The target is a haloacid dehalogenase domain protein hydrolase from Chloroflexota.

Target sequence: MRHKLILWDIDGTLLYSGGVAGEAMRAAMTRVYGRSSDNERRAYAGKTDQQIILETFPDRPAAELLSQLDVFTATYLDILSEWAEAFRTRGRVLEGVVDVLRRLRAEGVVQSLLTGNLAPVARLKLDLMGIAEFFDFDSGAYGSDSPRRIDLAPIAAARAAQRHGRVFAHADIVVIGDTPNDIACARAAGARAVAVATGPFSIEELRTHAPDAVLPSLADTGTALAAILAE

Starting minibinder: SERERRRELFERHFKVLLEAAKKLPGFTEEQIAILIYTYEMFMPSMDEDGDDSEASFAMKMNVLIEIVVSDEESAERLREKLARLAEE

Here is the predicted structure of the unmutated complex.
Amino acid sequence: MRHKLILWDIDGTLLYSGGVAGEAMRAAMTRVYGRSSDNERRAYAGKTDQQIILETFPDRPAAELLSQLDVFTATYLDILSEWAEAFRTRGRVLEGVVDVLRRLRAEGVVQSLLTGNLAPVARLKLDLMGIAEFFDFDSGAYGSDSPRRIDLAPIAAARAAQRHGRVFAHADIVVIGDTPNDIACARAAGARAVAVATGPFSIEELRTHAPDAVLPSLADTGTALAAILAE
Amino acid sequence: SERERRRELFERHFKVLLEAAKKLPGFTEEQIAILIYTYEMFMPSMDEDGDDSEASFAMKMNVLIEIVVSDEESAERLREKLARLAEE
Repeated sequence: MRHKLILWDIDGTLLYSGGVAGEAMRAAMTRVYGRSSDNERRAYAGKTDQQIILETFPDRPAAELLSQLDVFTATYLDILSEWAEAFRTRGRVLEGVVDVLRRLRAEGVVQSLLTGNLAPVARLKLDLMGIAEFFDFDSGAYGSDSPRRIDLAPIAAARAAQRHGRVFAHADIVVIGDTPNDIACARAAGARAVAVATGPFSIEELRTHAPDAVLPSLADTGTALAAILAE
Repeated sequence: SERERRRELFERHFKVLLEAAKKLPGFTEEQIAILIYTYEMFMPSMDEDGDDSEASFAMKMNVLIEIVVSDEESAERLREKLARLAEE
């Protein structure tokens, strides 16, 4: 069990933000770039924060937009920090998540993140929801690392290998998420994909992307652990 | 093809980096294994690269270089050296 690397998505998998993080991101986009996206929340599912920026301003060069990413990150973090109580009130940790995280910690597996969130925002969300203690953040990959979600699993695997002084076999890397993009991430790295139908995609939709397992949620701890720890 | 050229260039950069890393005092066999592992993890995604192929290449090379050196000044010098040597 200690040989496994578990890479968690955040939004729609571990927690819901109740719209607070999306509102903060749109406010930060307005402050830094002059306007925000008017796309539906579903359109952002499974995208990195960098990708959302690039898609919001298709008429501007990517290099120009990304040159301001540090300022955007600081602005977004500041706004979300100011709205921390709204986040705690409107957001929630999803049913079963804490029990699964505790059980995996007791198994001695490495738990980290594979998320489209910018790294400081990912940390803040998990801190505000009281679950940051379960994650080895230095073994993860974040929306800060690339606009392309498909790059994130190799980055996390590399960081985990450096931090733990050994490699994780492809079959021992498990990506857990709620979108087709999470499944695609796992596939690109040769990792296992465990999909959860707690985001905007149904079980039936997720199955069409051929994950190694699909769960309705993490609420049944035994079923979730069996899927995550399968060989 | 353009993807084949990117893969070949990435491979050439990696070979130069790997040979440099093998010559560093104190760079262990375990660190070399992690460097090779990381390179191999990136190779399938080279076929998935889109319009951002230069940025993706740079990002992957930065990850590999950070395994070998930890400070930004040394990393920048190494990037420049690798680019010159890989074109020979």

All structures and binding effects described here were computed rather than measured.

## Step 1: Phe42Leu/Ser45Met

Phe42Leu/Ser45Met, both in the binder's second helix, gave a weaker predicted grip than the starting design. Methionine reached the target's Ile150, Asp151 and Pro154, more than serine had managed. But leucine only grazed Pro154, where phenylalanine had rested against both Pro154 and Ile155, and binder Ser56 lost its hydrogen bond to target Arg148. The starting sequence remained the working design.

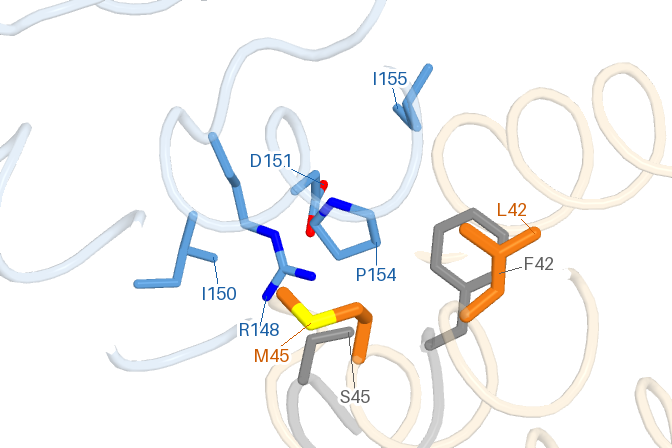
Phe42Leu/Ser45Met near target Ile150, Pro154 and Ile155, with old side chains gray, new ones orange and target residues blue. Dashes in these pictures mark polar contacts in a single prediction; the text goes by what most predictions agree on, which may be fewer bonds.

## Step 2: Ile34Trp/Met41Tyr

Ile34Trp/Met41Tyr appeared to compromise binding severely, and the modelling found no reliable pose. In the second helix, Ile34 had lain against the target's Ala161 and Gln162, and Met41 against Pro154 and His170. Either aromatic replacement may have been too bulky. Both were dropped.

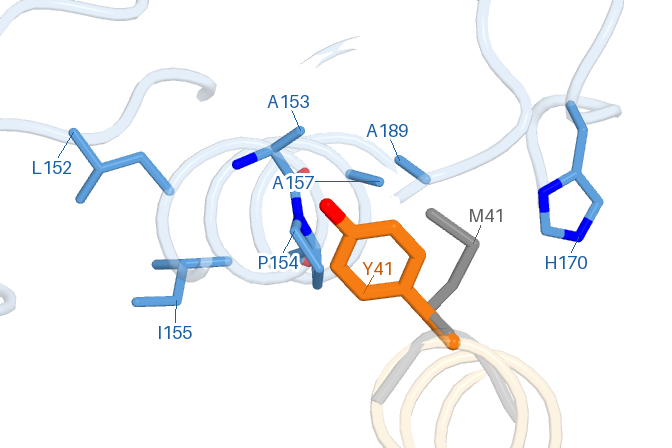
Met41Tyr laid onto the earlier design's pose, near target Pro154, Ala157 and His170.

## Step 3: Ala33Glu/Pro44Arg

Once Ala33Glu/Pro44Arg was made, the predicted interaction was stronger. Glu33 settled against target Val167, which alanine had hardly reached. Further along the second helix, where proline had only brushed target Ala188, arginine lay across Ala188, Ala189 and Gly190 and hydrogen-bonded to the backbone of Arg187 and Ala188.

Arginine suits exposed carbonyls at a helix end, and removing proline may also have steadied the binder's helix. The pair entered the working design, with their separate contributions unknown.

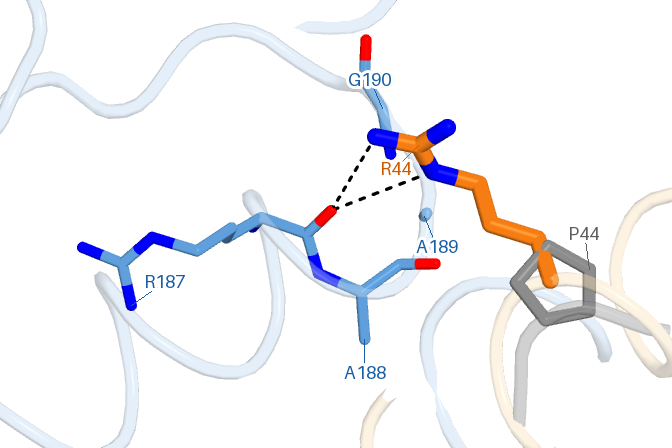
Pro44Arg beside target Arg187, Ala188, Ala189 and Gly190.

## Step 4: Ile34Pro/Asp49Asn

Ile34Pro/Asp49Asn yielded a binder predicted to hold far less firmly, with no trustworthy pose. Proline may have disrupted the second helix. In the following loop, Asp49 had formed a salt bridge with target Arg148, which neutral asparagine could not reproduce. Neither change was kept.

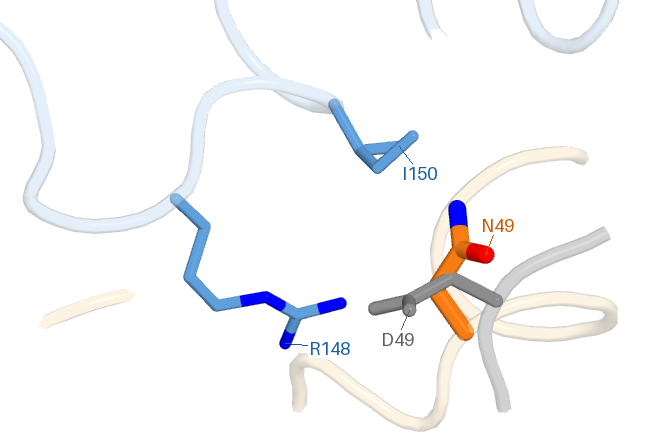
Asp49Asn near target Arg148 and Ile150.

## Step 5: Phe42Leu/Arg44Glu

In the modelling, Phe42Leu/Arg44Glu weakened binding sharply and was discarded. Leucine kept phenylalanine's contact with target Pro154. Glutamate, however, gave up arginine's hold on target residues 187 to 190 and hydrogen-bonded to His170 instead. A carboxylate cannot donate hydrogen bonds to backbone carbonyls, making Arg44Glu the likelier cause.

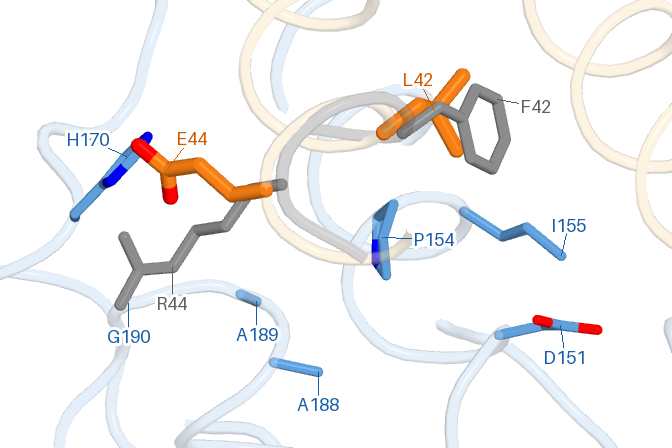
Phe42Leu/Arg44Glu near target Pro154, His170 and Ala188.

## Step 6: Thr38Tyr/Glu48Ile

With Thr38Tyr/Glu48Ile, the predicted interaction was badly undermined, and no dependable pose emerged. These second-helix residues had sat against the target's Ala158 and Ala188, respectively. Tyrosine may not have fitted where the small threonine met the target helix, though isoleucine could also have contributed. The pair was set aside.

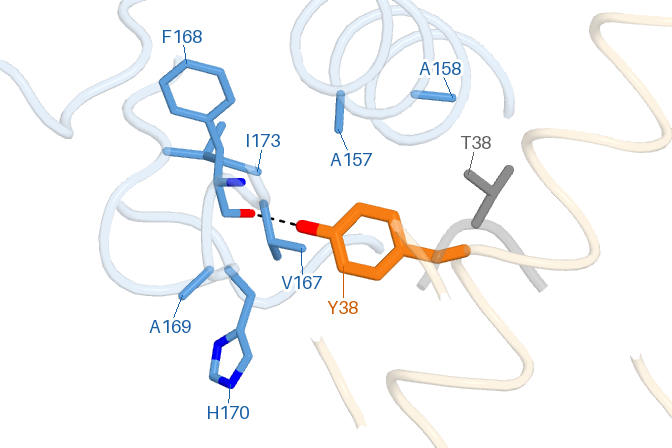
Thr38Tyr near target Ala157, Ala158 and Phe168.

## Step 7: Phe42Leu/Asp49Ala

Phe42Leu/Asp49Ala gave about the same predicted grip as the working design and was not adopted. Leucine still met target Pro154, while alanine kept the contact with Ile150 but lost the salt bridge to Arg148. Binder Ser45 gained a hydrogen bond to the Ile150 backbone. The salt bridge seemed dispensable, pointing to proline as the larger problem in step 4.

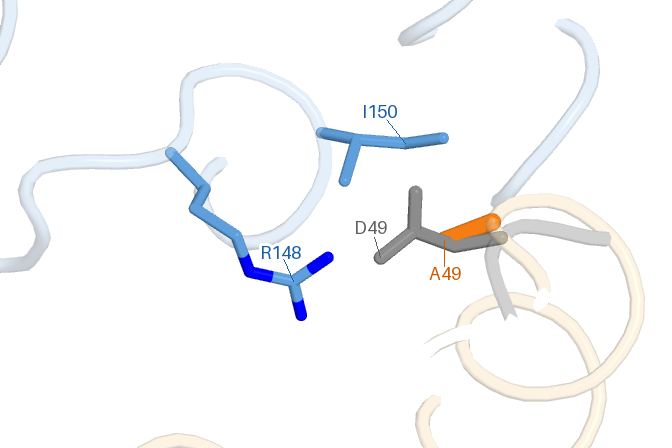
Asp49Ala beside target Arg148 and Ile150.

## Step 8: Ser45Val

Ser45Val appeared to boost binding in the calculations and joined the working design. Serine had only skimmed the target, whereas valine nestled against its Ile150, Pro154 and Ala188. Binder Phe42 also regained a contact with target Ile155 that had lapsed in step 3. A compact hydrophobic side chain probably filled this nonpolar patch better than a small polar one.

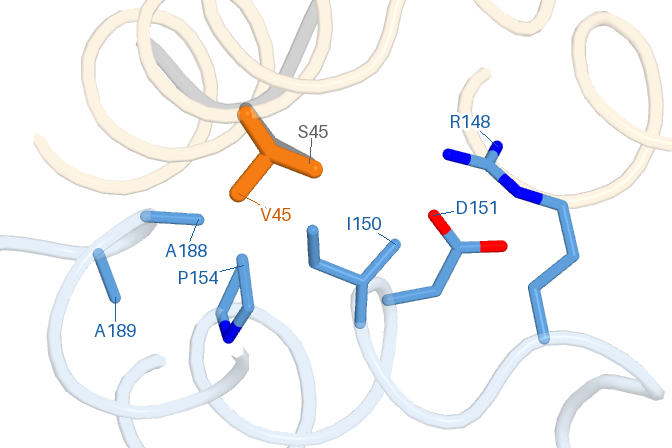
Ser45Val among target Ile150, Pro154 and Ala188.

## Step 9: Tyr37Phe/Met59Thr

After Tyr37Phe/Met59Thr, predicted binding was essentially preserved. In the second helix, Tyr37 had touched the target's Ala157, Ala161, Val167 and Phe168, hydrogen-bonding to the Phe168 backbone. Phenylalanine, lacking the hydroxyl, lay against Val167 and His170. In the third helix, threonine withdrew from methionine's packing against target Asp151 and Ile155. These losses cost surprisingly little, but neither change was retained.

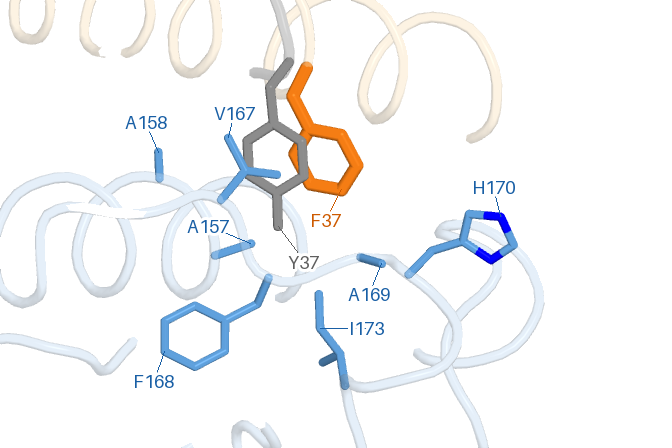
Tyr37Phe near target Val167, Phe168 and His170.

## Step 10: Glu30Asp/Tyr37Phe

Glu30Asp/Tyr37Phe produced a binder expected to hold about as firmly as the working design, which stayed unchanged. Both acids at position 30, early in the second helix, only brushed target Gly165, so shortening the side chain altered little. Phe37 again rested on target Val167 and His170.

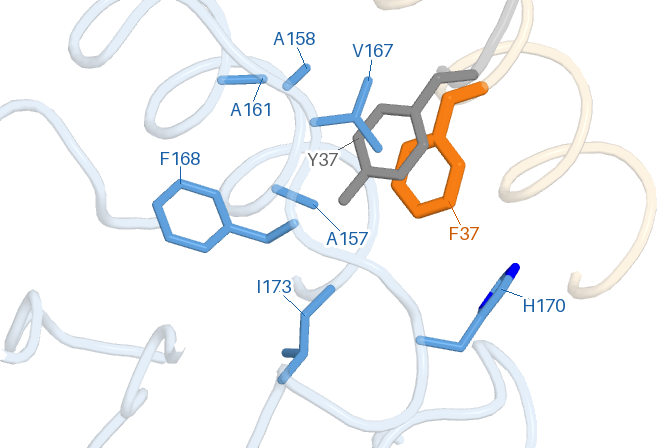
Tyr37Phe with target Ala161, Val167, Phe168 and His170.

## Step 11: Tyr37Phe

Tyr37Phe alone appeared neutral in the modelling and was not kept. With no second change to mask its effect, this suggested that the hydrogen bond to target Phe168 was optional, perhaps because the ring's new contact with His170 compensated.

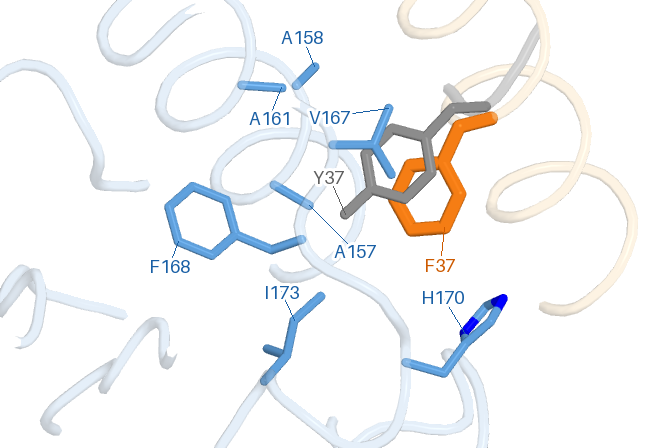
Tyr37Phe beside target Ala157, Val167, Phe168 and His170.

## Step 12: Phe42Glu/Glu48Asp

Once Phe42Glu/Glu48Asp was made, the predicted interaction held roughly steady. Glu42 kept the contact with target Pro154 but not Ile155, and Asp48 still met Ala188. Binder Lys60 gained a salt bridge to target Asp151, possibly offsetting the lost packing. The changes were not carried forward.

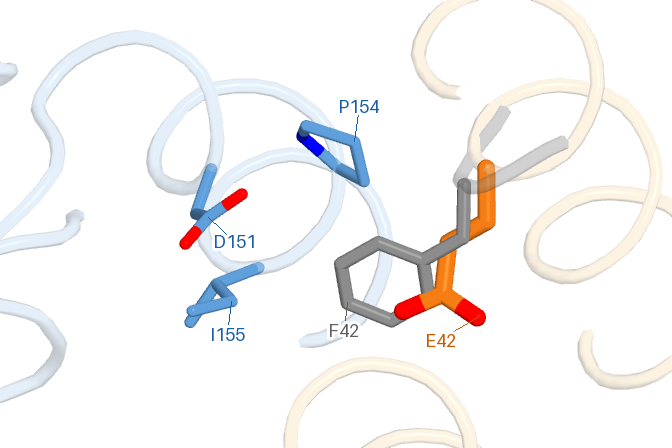
Phe42Glu near target Asp151, Pro154 and Ile155.

## Step 13: Ser53Asp/Met59Ile

Ser53Asp/Met59Ile yielded a firmer predicted grip and became part of the working design. Loop position 53 had no lasting target contact before or after. Ile59 leaned on target Ser146, leaving methionine's partners Asp151 and Ile155. Meanwhile binder Ser56 gained a hydrogen bond to Asp151, and Val45 reached target Ala189, though binder Asp49 came close to the like-charged Asp151. The benefit may have come from a subtle reseating of the binder, and neither change could be credited alone.

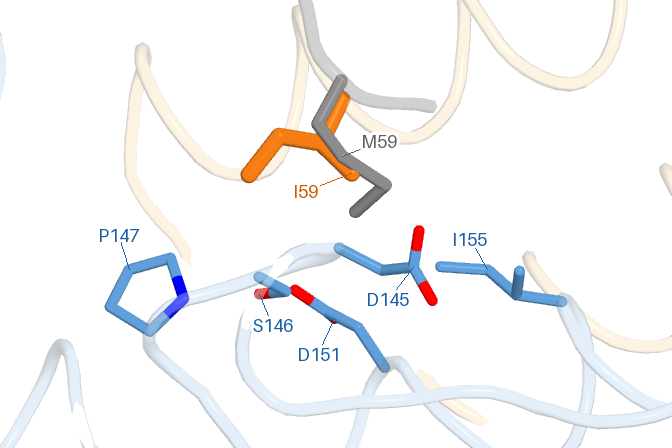
Met59Ile near target Ser146, Asp151 and Ile155.

## Step 14: Glu30His/Tyr37Phe

Glu30His/Tyr37Phe made little difference to computed binding and was left out. Histidine only grazed target Gly165, where glutamate had by now settled. Phe37 shifted toward target His170 as before, and binder Met41 picked up target Ile173. Binder Arg44 and Ser56 lost hydrogen bonds to target Ala188 and Arg148, respectively, at no evident net cost.

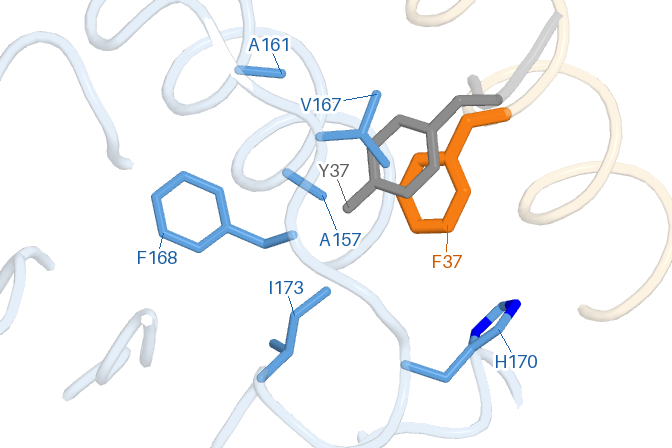
Tyr37Phe near target Val167, His170 and Ile173.

## Step 15: Met41Ser/Lys60Leu

With Met41Ser/Lys60Leu, the predicted interaction was weakened, and the pair was dropped. Methionine had filled the space among the target's Pro154, Ala157, His170 and Ala189, which serine could scarcely reach. In the third helix, leucine replaced lysine's salt bridge to target Asp151 with packing against Asp151 and Ile155. The vacated hydrophobic space was a plausible cause, as was the lost charge pair.

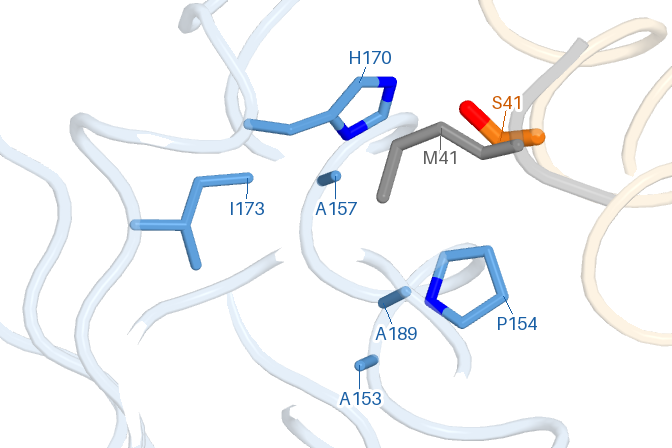
Met41Ser among target Pro154, Ala157, His170 and Ala189.

## Step 16: Tyr37Phe

Tyr37Phe, now alone on the updated working design, gave much the same predicted grip. The ring again traded target Ala157 and Phe168 for His170, while binder Met41 reached target Ile173. The two arrangements seemed comparable, and tyrosine stayed.

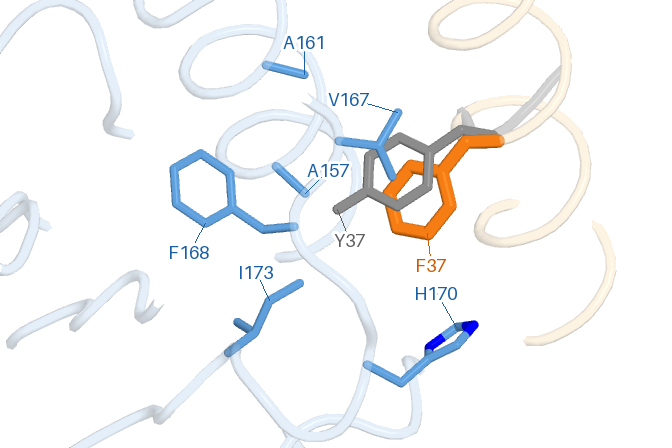
Tyr37Phe beside target Ala157, Phe168, His170 and Ile173.

## Step 17: Thr38Leu/Met41Trp

Thr38Leu/Met41Trp appeared to compromise binding heavily in the calculations and was rejected. Both side chains touched more of the target, leucine adding Pro154 and tryptophan adding Ala153 and Ile173. Yet binder Arg44 lost its hold on target Ala188, and Tyr37 its packing against Phe168. The extra bulk probably pushed these neighbors out of place, echoing the larger residues tried in steps 2 and 6.

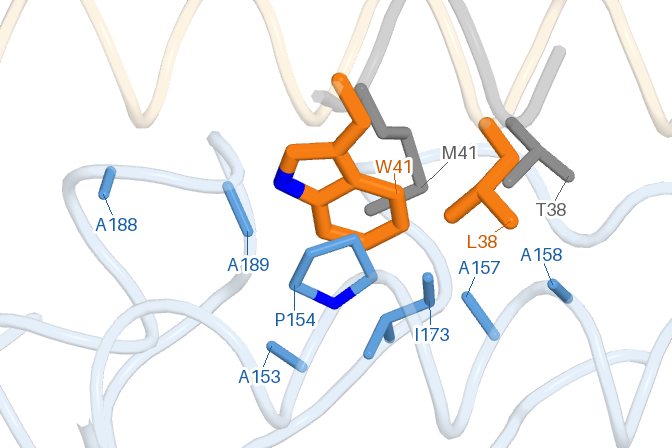
Thr38Leu/Met41Trp near target Ala153, Pro154, Ala158 and Ile173.

## Step 18: Glu66Ser

After Glu66Ser, predicted binding was about the same, and the change was not kept. Either side chain at this third-helix position only skimmed target Gln162, leaving little to gain or lose.

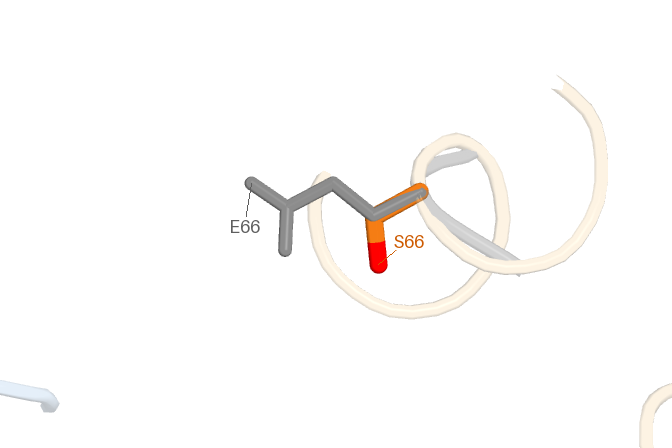
Glu66Ser, with no target residue close enough to be drawn.

## What this target wants

The best design came from step 13 and carried Ala33Glu/Pro44Arg/Ser45Val/Ser53Asp/Met59Ile. It was predicted to bind far better than the starting sequence, with a confidently modelled interface.

Final sequence: SERERRRELFERHFKVLLEAAKKLPGFTEEQIEILIYTYEMFMRVMDEDGDDDEASFAIKMNVLIEIVVSDEESAERLREKLARLAEE

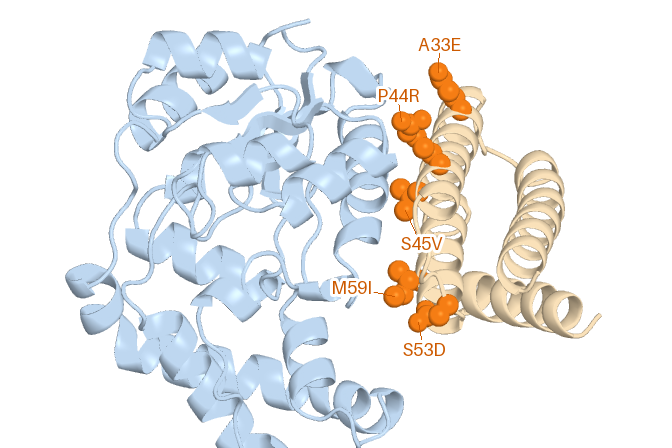
The final complex, with the target pale blue, the binder pale orange and side chains that differ from the start as orange spheres.

The predictions favored a binder helix fitted closely against the target's nonpolar surface from Ile150 to Ala161. Valine at binder position 45, against Ile150 and Pro154, had the clearest individual support. Paired changes also pointed to isoleucine at 34, a small residue such as threonine at 38, flexible methionine at 41, and arginine at 44 facing the target backbone around Ala188. At 37, either tyrosine or phenylalanine served against target Val167.

The favored design also placed polar residues, including Ser56 and Lys60, opposite the target's Arg148 and Asp151, although the salt bridge from binder Asp49 seemed optional. Binder positions 30 and 66 tolerated the substitutions tried, and 42 did so in some combinations.

The predictions argued against added bulk at binder positions 34, 38 and 41, serine at 41, proline at 34 and glutamate at 44, though each was tested only alongside another change. Touching more of the target was not enough: the modelling favored side chains that filled the available space without displacing their neighbors.